# Fitting an antibody to the ubiquitin-like domain of midnolin

A surface that sets greasy side chains beside charged ones asks two things of a binder. It must cover the nonpolar atoms closely, yet offer partners to any charges it takes out of water. This site on the ubiquitin-like domain of the Drosophila melanogaster midnolin homolog posed that problem, with leucine and isoleucine on its strands and glutamate, lysine and arginine in the neighbouring loops.

Target sequence: INLNISTTTGGNFGVSVEPHISVESLKKIIAKKLKVAKDRICLLHREKELQDGTLRDHNLMDGSKIILIPNVETG

Starting antibody Fv: VH: QVQLVQSGAEVKKPGASVKVSCKAFGYTFTDYRIHWVRQAPGQGLEWVGWINANSGRTRYAQKFQGRVTMTRDTSISTAYMELSRLRSDDTAVYYCARTQTGPSRIFSSWGQGTMVTVSS VL: DIQMTQSPSSVSASVGDRVTIACQASQYIDVYLNWYQQRPGKAPQLLIYAATALASGVPSRFSGSGSGTDFTLTINSLQPEDFATYYCQQGYRYPLTFGGGTKLEIK

Predicted complex (target, then binder):
């Protein structure tokens, strides 16, 4: 599936991933692309933070929009 | 559909305590934090604190530390807020609202509110 | 604590008008800024999250902008159901804090 990632700084980019991968894996892919630590990003889909499970568990589909914001809290 | 249903209005005298309930429907109660936010008549919104529905851990605004206790009963998907040593400036509508347990602090669902009136 | 200052405290406007409401944080909050609508006698409802994102079911005439400390909510082509009180809320640091509110009244 192709996901549309919107950043708070106005940058948008796409990520192509398999729907069975974990949210953790998706965060790793995005963190690597942005050259930041995985724990420094927070992903939102329809007012919900993606935290665990697979992309399929969250009903992410081809063309789904994800908003990326900085993670400002540990725990 | 997500729904938070609160207990009914309360009238209390100064020095008493009040316990407000918030029953959750339509989602996995233990995956979320329940926050309490109050609104004095004609005033704005004030955050009181939260409880993690899974662990029972709490965080309170410093203003309420020592007077507020938040609990939950996971078997009936219900959160509680108890406020003690009530005074007239505690008169407010008390809302429960949920957030996820991560860093997201978005109040996407709110209870209908519980009016607590403190008068002599 | 992060203080949230809203302006104006009230505004009188007509159906069809464009209204802009400002919210300023006393400290940097990135985009951890949410907007709520509260109709009289009702609980607040989420309008905008992450400064600019529309919540599910919110009409496109609502928009949010800003980052850092200065934020705006804009309502284009005001409708009768938009007459309510609006609050900003920061989610950056505890205690979570709200702006003082902006009451939007029909002219």
């Amino acid at each position: 599936i192709n996901l549309n990632i919107s950043t708070t700084t106005g940058g948008n980019f796409g990520v192509s991933v398999e729907p069975h991968i974990s949210v953790e894996s998706l965060k790793k892919i995005i963190a690597k692309k942005l050259k930041v630590a995985k724990d420094r990003i927070c992903l939102l889909h329809r007012e919900k933070e993606l935290q665990d499970g697979t992309l399929r568990d969250h009903n992410l589909m081809d063309g789904s929009k994800i908003i990326l914001i900085p993670n400002v809290e540990t725990g | 559909q997500v729904q938070l249903v609160q207990s009914g209005a309360e009238v209390k005298k100064p020095g008493a305590s009040v316990k407000v309930s918030c029953k959750a429907f339509g989602y996995t109660f233990t995956d979320y934090r329940i926050h309490w936010v109050r609104q004095a008549p004609g005033q704005g919104l004030e955050w009181v604190g939260w409880i993690n529905a899974n662990s029972g851990r709490t965080r309170y605004a410093q203003k309420f530390q020592g007077r507020v206790t938040m609990t939950r009963d996971t078997s009936i998907s219900t959160a509680y807020m108890e406020l003690s040593r009530l005074r007239s400036d505690d008169t407010a509508v008390y809302y429960c609202a949920r957030t996820q347990t991560g860093p997201s602090r978005i109040f996407s669902s709110w209870g209908q509110g519980t009016m607590v009136t403190v008068s002599s | 604590d992060i203080q949230m200052t809203q302006s104006p405290s009230s505004v009188s406007a007509s159906v069809g008008d464009r209204v802009t409401i400002a919210c300023q944080a006393s400290q940097y909050i990135d985009v951890y800024l949410n907007w709520y609508q509260q109709r009289p006698g009702k609980a607040p409802q989420l309008l905008i999250y992450a400064a600019t994102a529309l919540a599910s079911g919110v009409p496109s005439r609502f928009s949010g902008s800003g980052s850092g400390t200065d934020f705006t909510l804009t309502i284009n082509s005001l409708q009768p159901e938009d007459f309510a009180t609006y609050y900003c809320q920061q989610g950056y640091r505890y205690p979570l804090t709200f702006g003082g509110g902006t009451k939007l009244e029909i002219k």

All structures and effects here were computed, by comparing modelled interfaces, and none was measured. Each variant was built from the best design so far, the current lead, and judged against it. Antibody residues are marked HC (heavy chain) or LC (light chain), and unmarked numbered residues belong to the target. Numbering runs sequentially along each chain.

## CDR-H3 and CDR-L2 around Leu44

The first variant changed HC Ser104 to Thr in CDR-H3, where the serine only grazed the target's Leu44 and Glu49. Predicted affinity increased, and this became the current lead. The threonine rested against both residues, while the backbone of nearby HC Thr101 gained a hydrogen bond to Gln51. Threonine adds a methyl group while keeping the hydroxyl, which probably suited a gap between a nonpolar residue and a charged one.

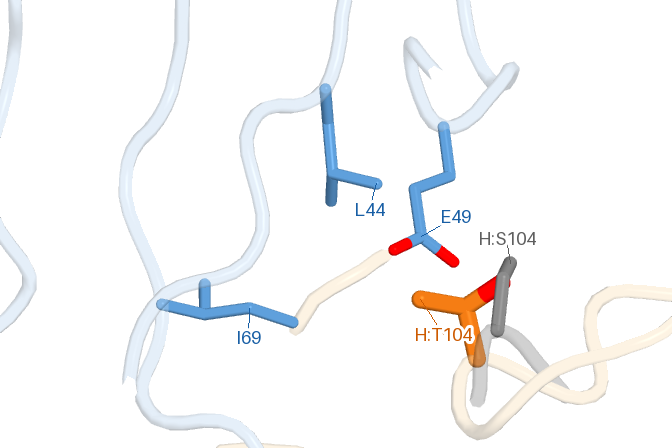
HC Ser104 to Thr near Leu44, Glu49 and Ile69, with the old side chain in gray, the new one in orange and target residues in blue. Dashes in these pictures mark polar contacts in a single prediction; the discussion ignores those that don't recur across predictions.

Next came LC Ala50 to Tyr, at a CDR-L2 position that lightly brushed Leu44 and Ile69. Predicted affinity was far lower, and the alanine stayed. The variant could not be placed reliably on the target, so its contacts were unknown. Possibly there was too little room for a ring, since a light contact need not mean an empty pocket.

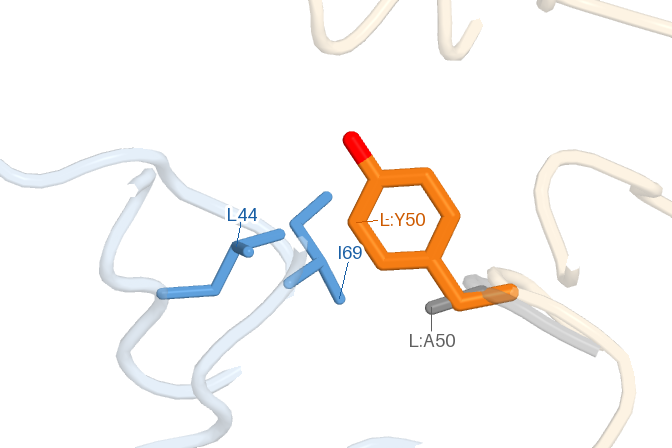
LC Ala50 to Tyr, shown with the target's Leu44 and Ile69.

## Along Ile69 to Glu73 and the charged loop

One variant combined HC Pro103 to Ser, LC Tyr32 to Phe and LC Tyr92 to Pro. The CDR-H3 proline had touched Glu73, and LC Tyr92 in CDR-L3 had touched Val72. LC Tyr32 in CDR-L1 had covered Ile69 and Val72 while hydrogen bonding to the Pro70 backbone. Together, the mutations were expected to hurt badly, and they were dropped. No dependable binding geometry emerged. Losing the LC Tyr32 hydroxyl could have mattered, as could reshaping loops by removing and adding proline.

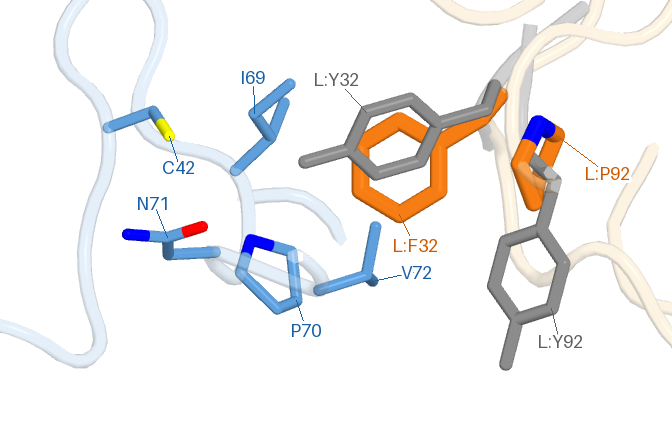
LC Tyr32 to Phe and LC Tyr92 to Pro, laid onto the earlier design's pose near Ile69, Pro70 and Val72.

Another paired HC Thr101 to Asp with LC Tyr49 to Asn. The threonine's backbone had bonded to Gln51, while the tyrosine, a framework residue, had lain against Leu44, Glu47 and Ile67 and bonded to the Glu47 backbone. Predicted affinity decreased sharply, and neither mutation was kept. The complex was too uncertain to read, but asparagine probably could not replace the ring's broad surface, and a new acid may have been unwelcome near the target's glutamates.

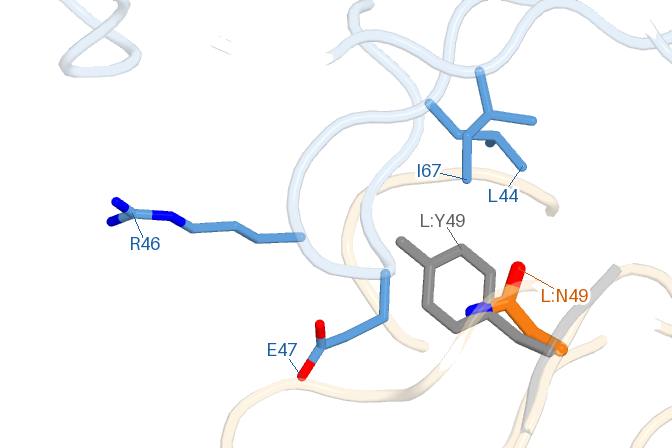
LC Tyr49 to Asn, overlaid on the earlier design's pose with Leu44, Arg46, Glu47 and Ile67.

HC Thr101 to Val then changed only the residue whose backbone met Gln51. Predicted affinity was essentially unchanged, so the threonine remained. The hydrogen bond survived, although HC Thr104 lost its contact with Glu49. Valine has nearly threonine's shape, and a bond made by the main chain apparently had no need of the side-chain hydroxyl.

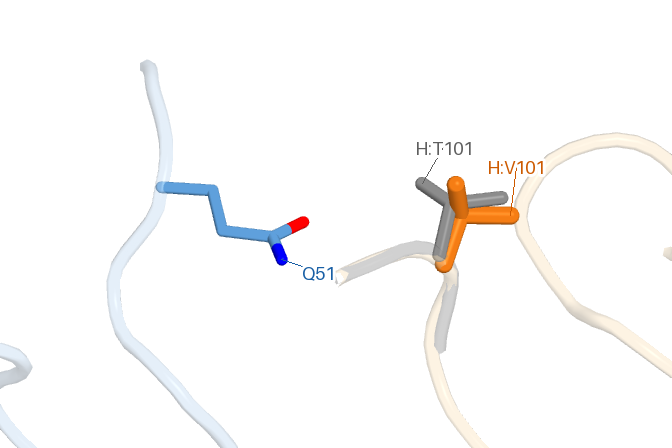
HC Thr101 to Val beside the target's Gln51.

Next door, HC Gln100 to Tyr replaced a residue that lay along Lys48 and Glu49 and hydrogen bonded to the Glu49 backbone. The result was a large decrease in predicted affinity, and the current lead stood. There was no trustworthy structure to inspect. A slim, flexible amide may have reached the target's backbone in a way that a bulky ring could not.

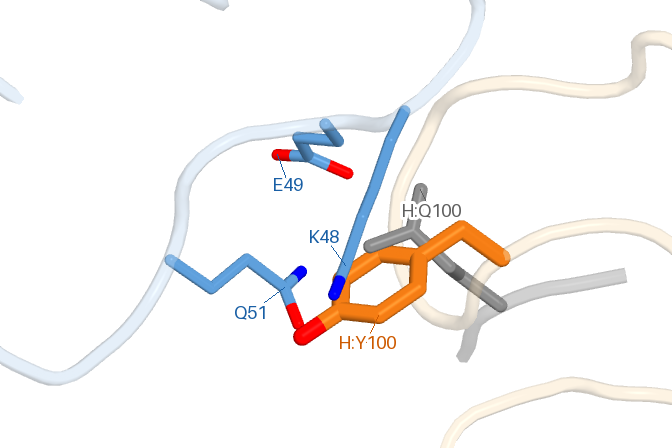
HC Gln100 to Tyr with the target's Lys48, Glu49 and Gln51.

## The rim near Thr8 and the base of CDR-H3

LC Thr52 to Ile altered a CDR-L2 residue that had no consistent contact with the target. Predicted affinity stayed about level, and the variant was set aside. The isoleucine found no lasting partner either. Elsewhere, LC Tyr49 gained a hydrogen bond to the Arg46 backbone and HC Thr104 slipped off Glu49, shifts that may have been minor or may have cancelled.

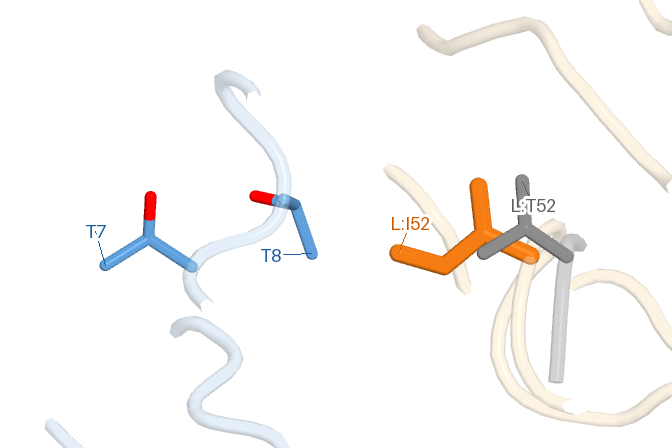
LC Thr52 to Ile, shown with the target's Thr7 and Thr8.

The following variant joined HC Ser108 to Asp and LC Asp30 to Leu with the same LC Thr52 to Ile. The serine, at the base of CDR-H3, had scarcely reached Glu47, the CDR-L1 aspartate had leaned on Pro70, and the threonine had no steady partner. Predicted affinity was higher, and all three mutations entered the current lead.

HC Asp108 formed a salt bridge with Lys48, LC Leu30 skimmed Val72, and LC Ile52 met Thr8. LC Tyr49 also settled against Arg46 and bonded to its backbone. The salt bridge was an appealing explanation, because Lys48 sat near the positive HC Arg98 and an acid could ease that repulsion. However, no variant tested it alone.

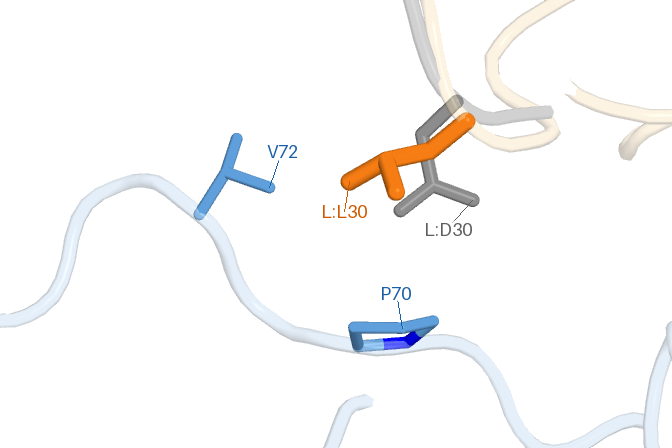
LC Asp30 to Leu with the target's Pro70 and Val72.

## The strand face and its flanking charges

LC Val31 to Pro was tried with LC Tyr49 to Leu. The CDR-L1 valine had touched Thr8 and Ile69, while the tyrosine had spanned Leu44, Arg46 and Glu47, bonding to the backbone of the latter two. Predicted affinity fell steeply, and the pair was discarded.

The proline kept the valine's contacts and added Pro70, but the leucine reached only Glu47. LC Leu46 lost Glu47 and LC Ala53 lost Ile67, although HC Tyr32 gained a hydrogen bond to Lys48. Removing the tyrosine's ring and hydroxyl looked the likelier cause, though the proline could have contributed.

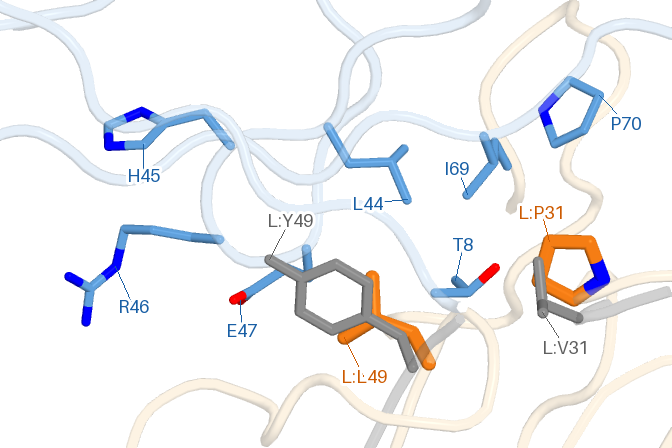
LC Tyr49 to Leu and LC Val31 to Pro, with target residues including Thr8, Leu44, Arg46, Glu47 and Ile69.

HC Ile106 to Leu swapped one isomer for another at a CDR-H3 position in faint contact with Glu47. Predicted affinity was much lower, so isoleucine was retained. The leucine pressed more fully on Glu47, but the salt bridges from HC Arg105 to Glu73 and from HC Asp108 to Lys48 disappeared, as did the packing of LC Tyr49 against Arg46. Isoleucine's branch close to the backbone may have supported the loop shape that aimed its charged neighbours.

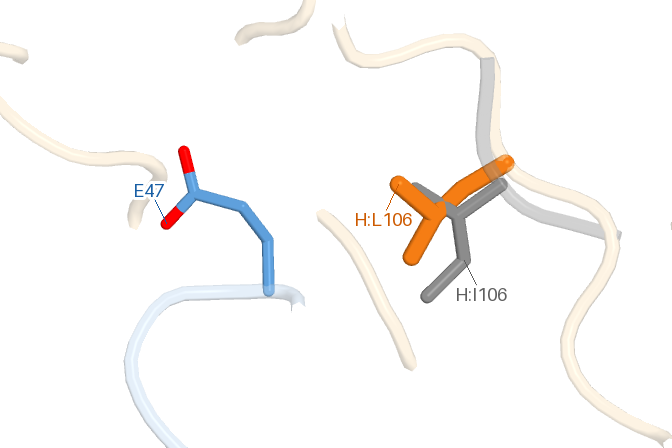
HC Ile106 to Leu beside the target's Glu47.

In the same loop, HC Pro103 to Val accompanied HC Arg105 to Glu. In the current lead, the proline sat against Cys42, Asn71 and Glu73, and the arginine paired with Glu73. Predicted affinity decreased, and both mutations were left behind.

The valine made a backbone hydrogen bond to Glu49, while the new glutamate had no stable contact. HC Thr104 lost its packing with Leu44, as did LC Tyr49 with Arg46, though HC Tyr32 bonded to Lys48. Reversing a charge that faced an acid was a plausible cost, but loosening the loop could also have counted.

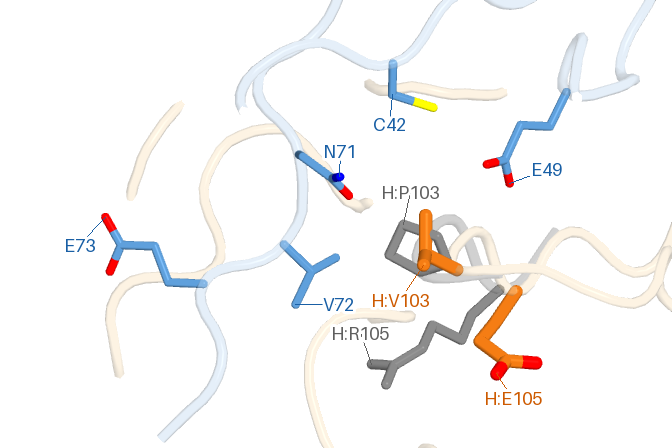
HC Pro103 to Val and HC Arg105 to Glu with the target's Cys42, Glu49, Asn71, Val72 and Glu73.

The next variant carried HC Arg98 to Tyr, HC Asp108 to Arg and LC Tyr49 to Phe. The arginine had been near the like-charged Lys48, the aspartate had paired with that lysine, and the tyrosine had covered Leu44 and gripped the backbone of Arg46 and Glu47. This combination was expected to hurt and was not adopted.

HC Tyr98 made no persistent contact, while HC Arg108 lay against Glu47 and Lys48, putting positive charge back beside the lysine. LC Phe49 kept the ring contacts and reached Ile67, which LC Ala53 lost, but it had no hydroxyl for the backbone bonds. New hydrogen bonds from HC Gln100 to Gln51 and HC Thr104 to Glu49 apparently did not compensate.

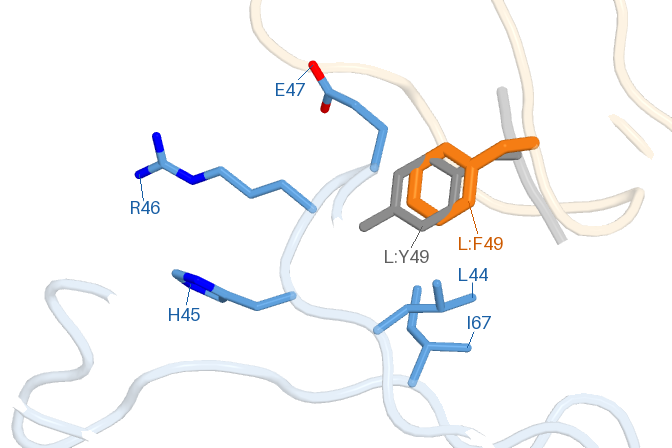
LC Tyr49 to Phe among the target's Leu44, His45, Arg46, Glu47 and Ile67.

## The light chain around Val72

LC Ile52 to Thr, a reversion at the residue touching Thr8, came with LC Tyr92 to Met at a residue resting on Val72. Predicted affinity hardly moved, leaving the current lead in place. Methionine still covered Val72, while the Thr8 contact from CDR-L2 lapsed and LC Ala53 left Ile67. This suggested that Val72 did not require a ring from CDR-L3, and again that LC position 52 mattered little.

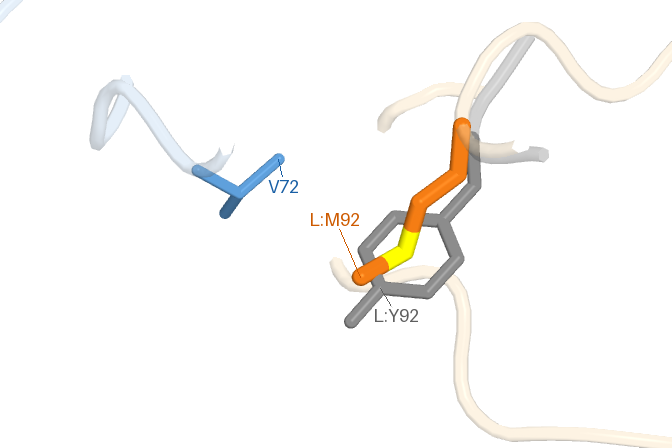
LC Tyr92 to Met beside the target's Val72.

LC Gly91 to Ala and LC Tyr92 to Leu then changed adjacent CDR-L3 residues, of which only the tyrosine had a regular partner, Val72. Predicted affinity increased, making this variant the current lead. Leucine took over the Val72 contact and alanine stayed clear of the target, so the contacts did not explain the gain. A stiffer loop or a neater nonpolar fit was possible, but neither mutation could be credited alone.

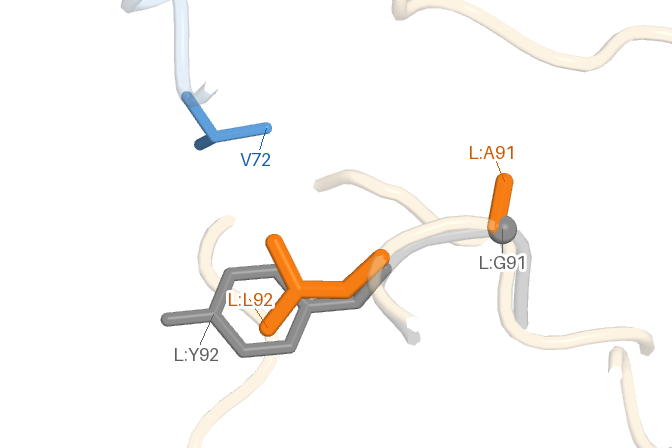
LC Tyr92 to Leu and LC Gly91 to Ala with the target's Val72.

HC Thr104 to Ser was combined with LC Tyr32 to Arg. The threonine had packed against Leu44 and Glu49, and the tyrosine had covered Ile69 and Val72 while bonding to the Pro70 backbone. Predicted affinity was lower, and the variant was not kept.

The serine hydrogen bonded to Glu49 through its backbone and side chain, and the arginine retained only Ile69. HC Pro103 picked up Cys42 and Asn71, and HC Ile106 reached Leu44. Both mutated positions gave up nonpolar contact, which probably outweighed these additions.

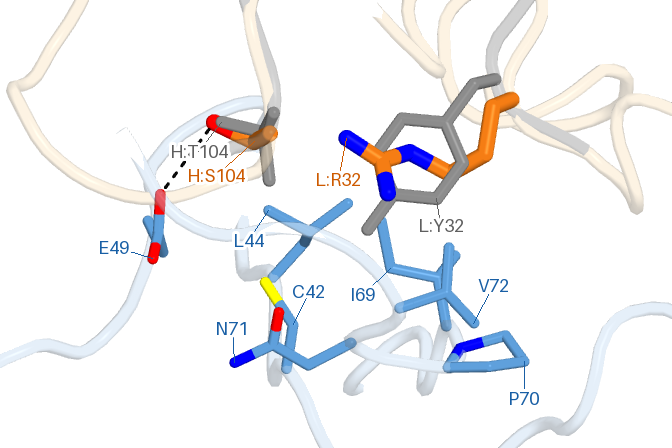
LC Tyr32 to Arg and HC Thr104 to Ser, with target residues including Leu44, Glu49, Ile69, Pro70 and Val72.

## The interface as a whole

The best design carried HC Ser104 to Thr, HC Ser108 to Asp, LC Asp30 to Leu, LC Thr52 to Ile, LC Gly91 to Ala and LC Tyr92 to Leu. Its predicted affinity was far higher than that of the starting antibody, although its interface was modelled with only moderate confidence.

Final sequence: VH: QVQLVQSGAEVKKPGASVKVSCKAFGYTFTDYRIHWVRQAPGQGLEWVGWINANSGRTRYAQKFQGRVTMTRDTSISTAYMELSRLRSDDTAVYYCARTQTGPTRIFDSWGQGTMVTVSS VL: DIQMTQSPSSVSASVGDRVTIACQASQYILVYLNWYQQRPGKAPQLLIYAAIALASGVPSRFSGSGSGTDFTLTINSLQPEDFATYYCQQALRYPLTFGGGTKLEIK

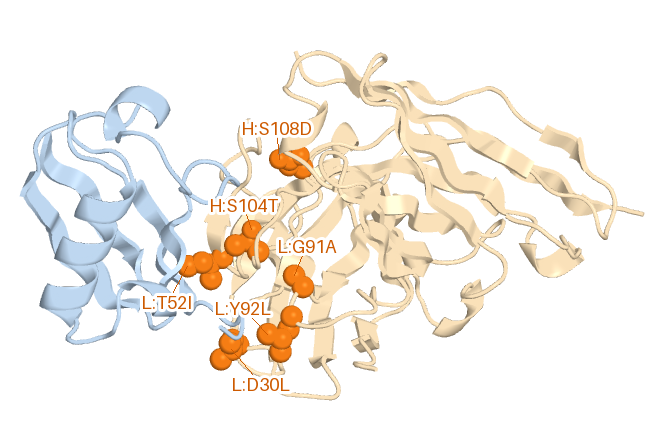
The whole final complex, with the target in pale blue, the antibody in pale orange and side chains that differ from the start as orange spheres.

For this target, the predictions favored side chains that both cover its surface and hydrogen bond to its backbone: LC Tyr49 at Arg46 and Glu47, LC Tyr32 around Pro70, and HC Gln100 at Glu49. They also favored compact packing, with threonine at HC 104 against Leu44 and, as a pair, alanine at LC 91 and leucine at LC 92 by Val72. The preferred designs met the flanking charges with opposite ones, HC Asp108 for Lys48 and HC Arg105 for Glu73, from a loop that kept HC Pro103 and HC Ile106.

There was some freedom at LC 52, and valine was tolerated at HC 101. The clearest things to avoid were tyrosine at LC 50 or HC 100 and leucine at HC 106, each of which alone greatly lowered predicted affinity. The combined variants also argued, less directly, against replacing LC Tyr32 or LC Tyr49 and against reversing the charges that faced Lys48 and Glu73.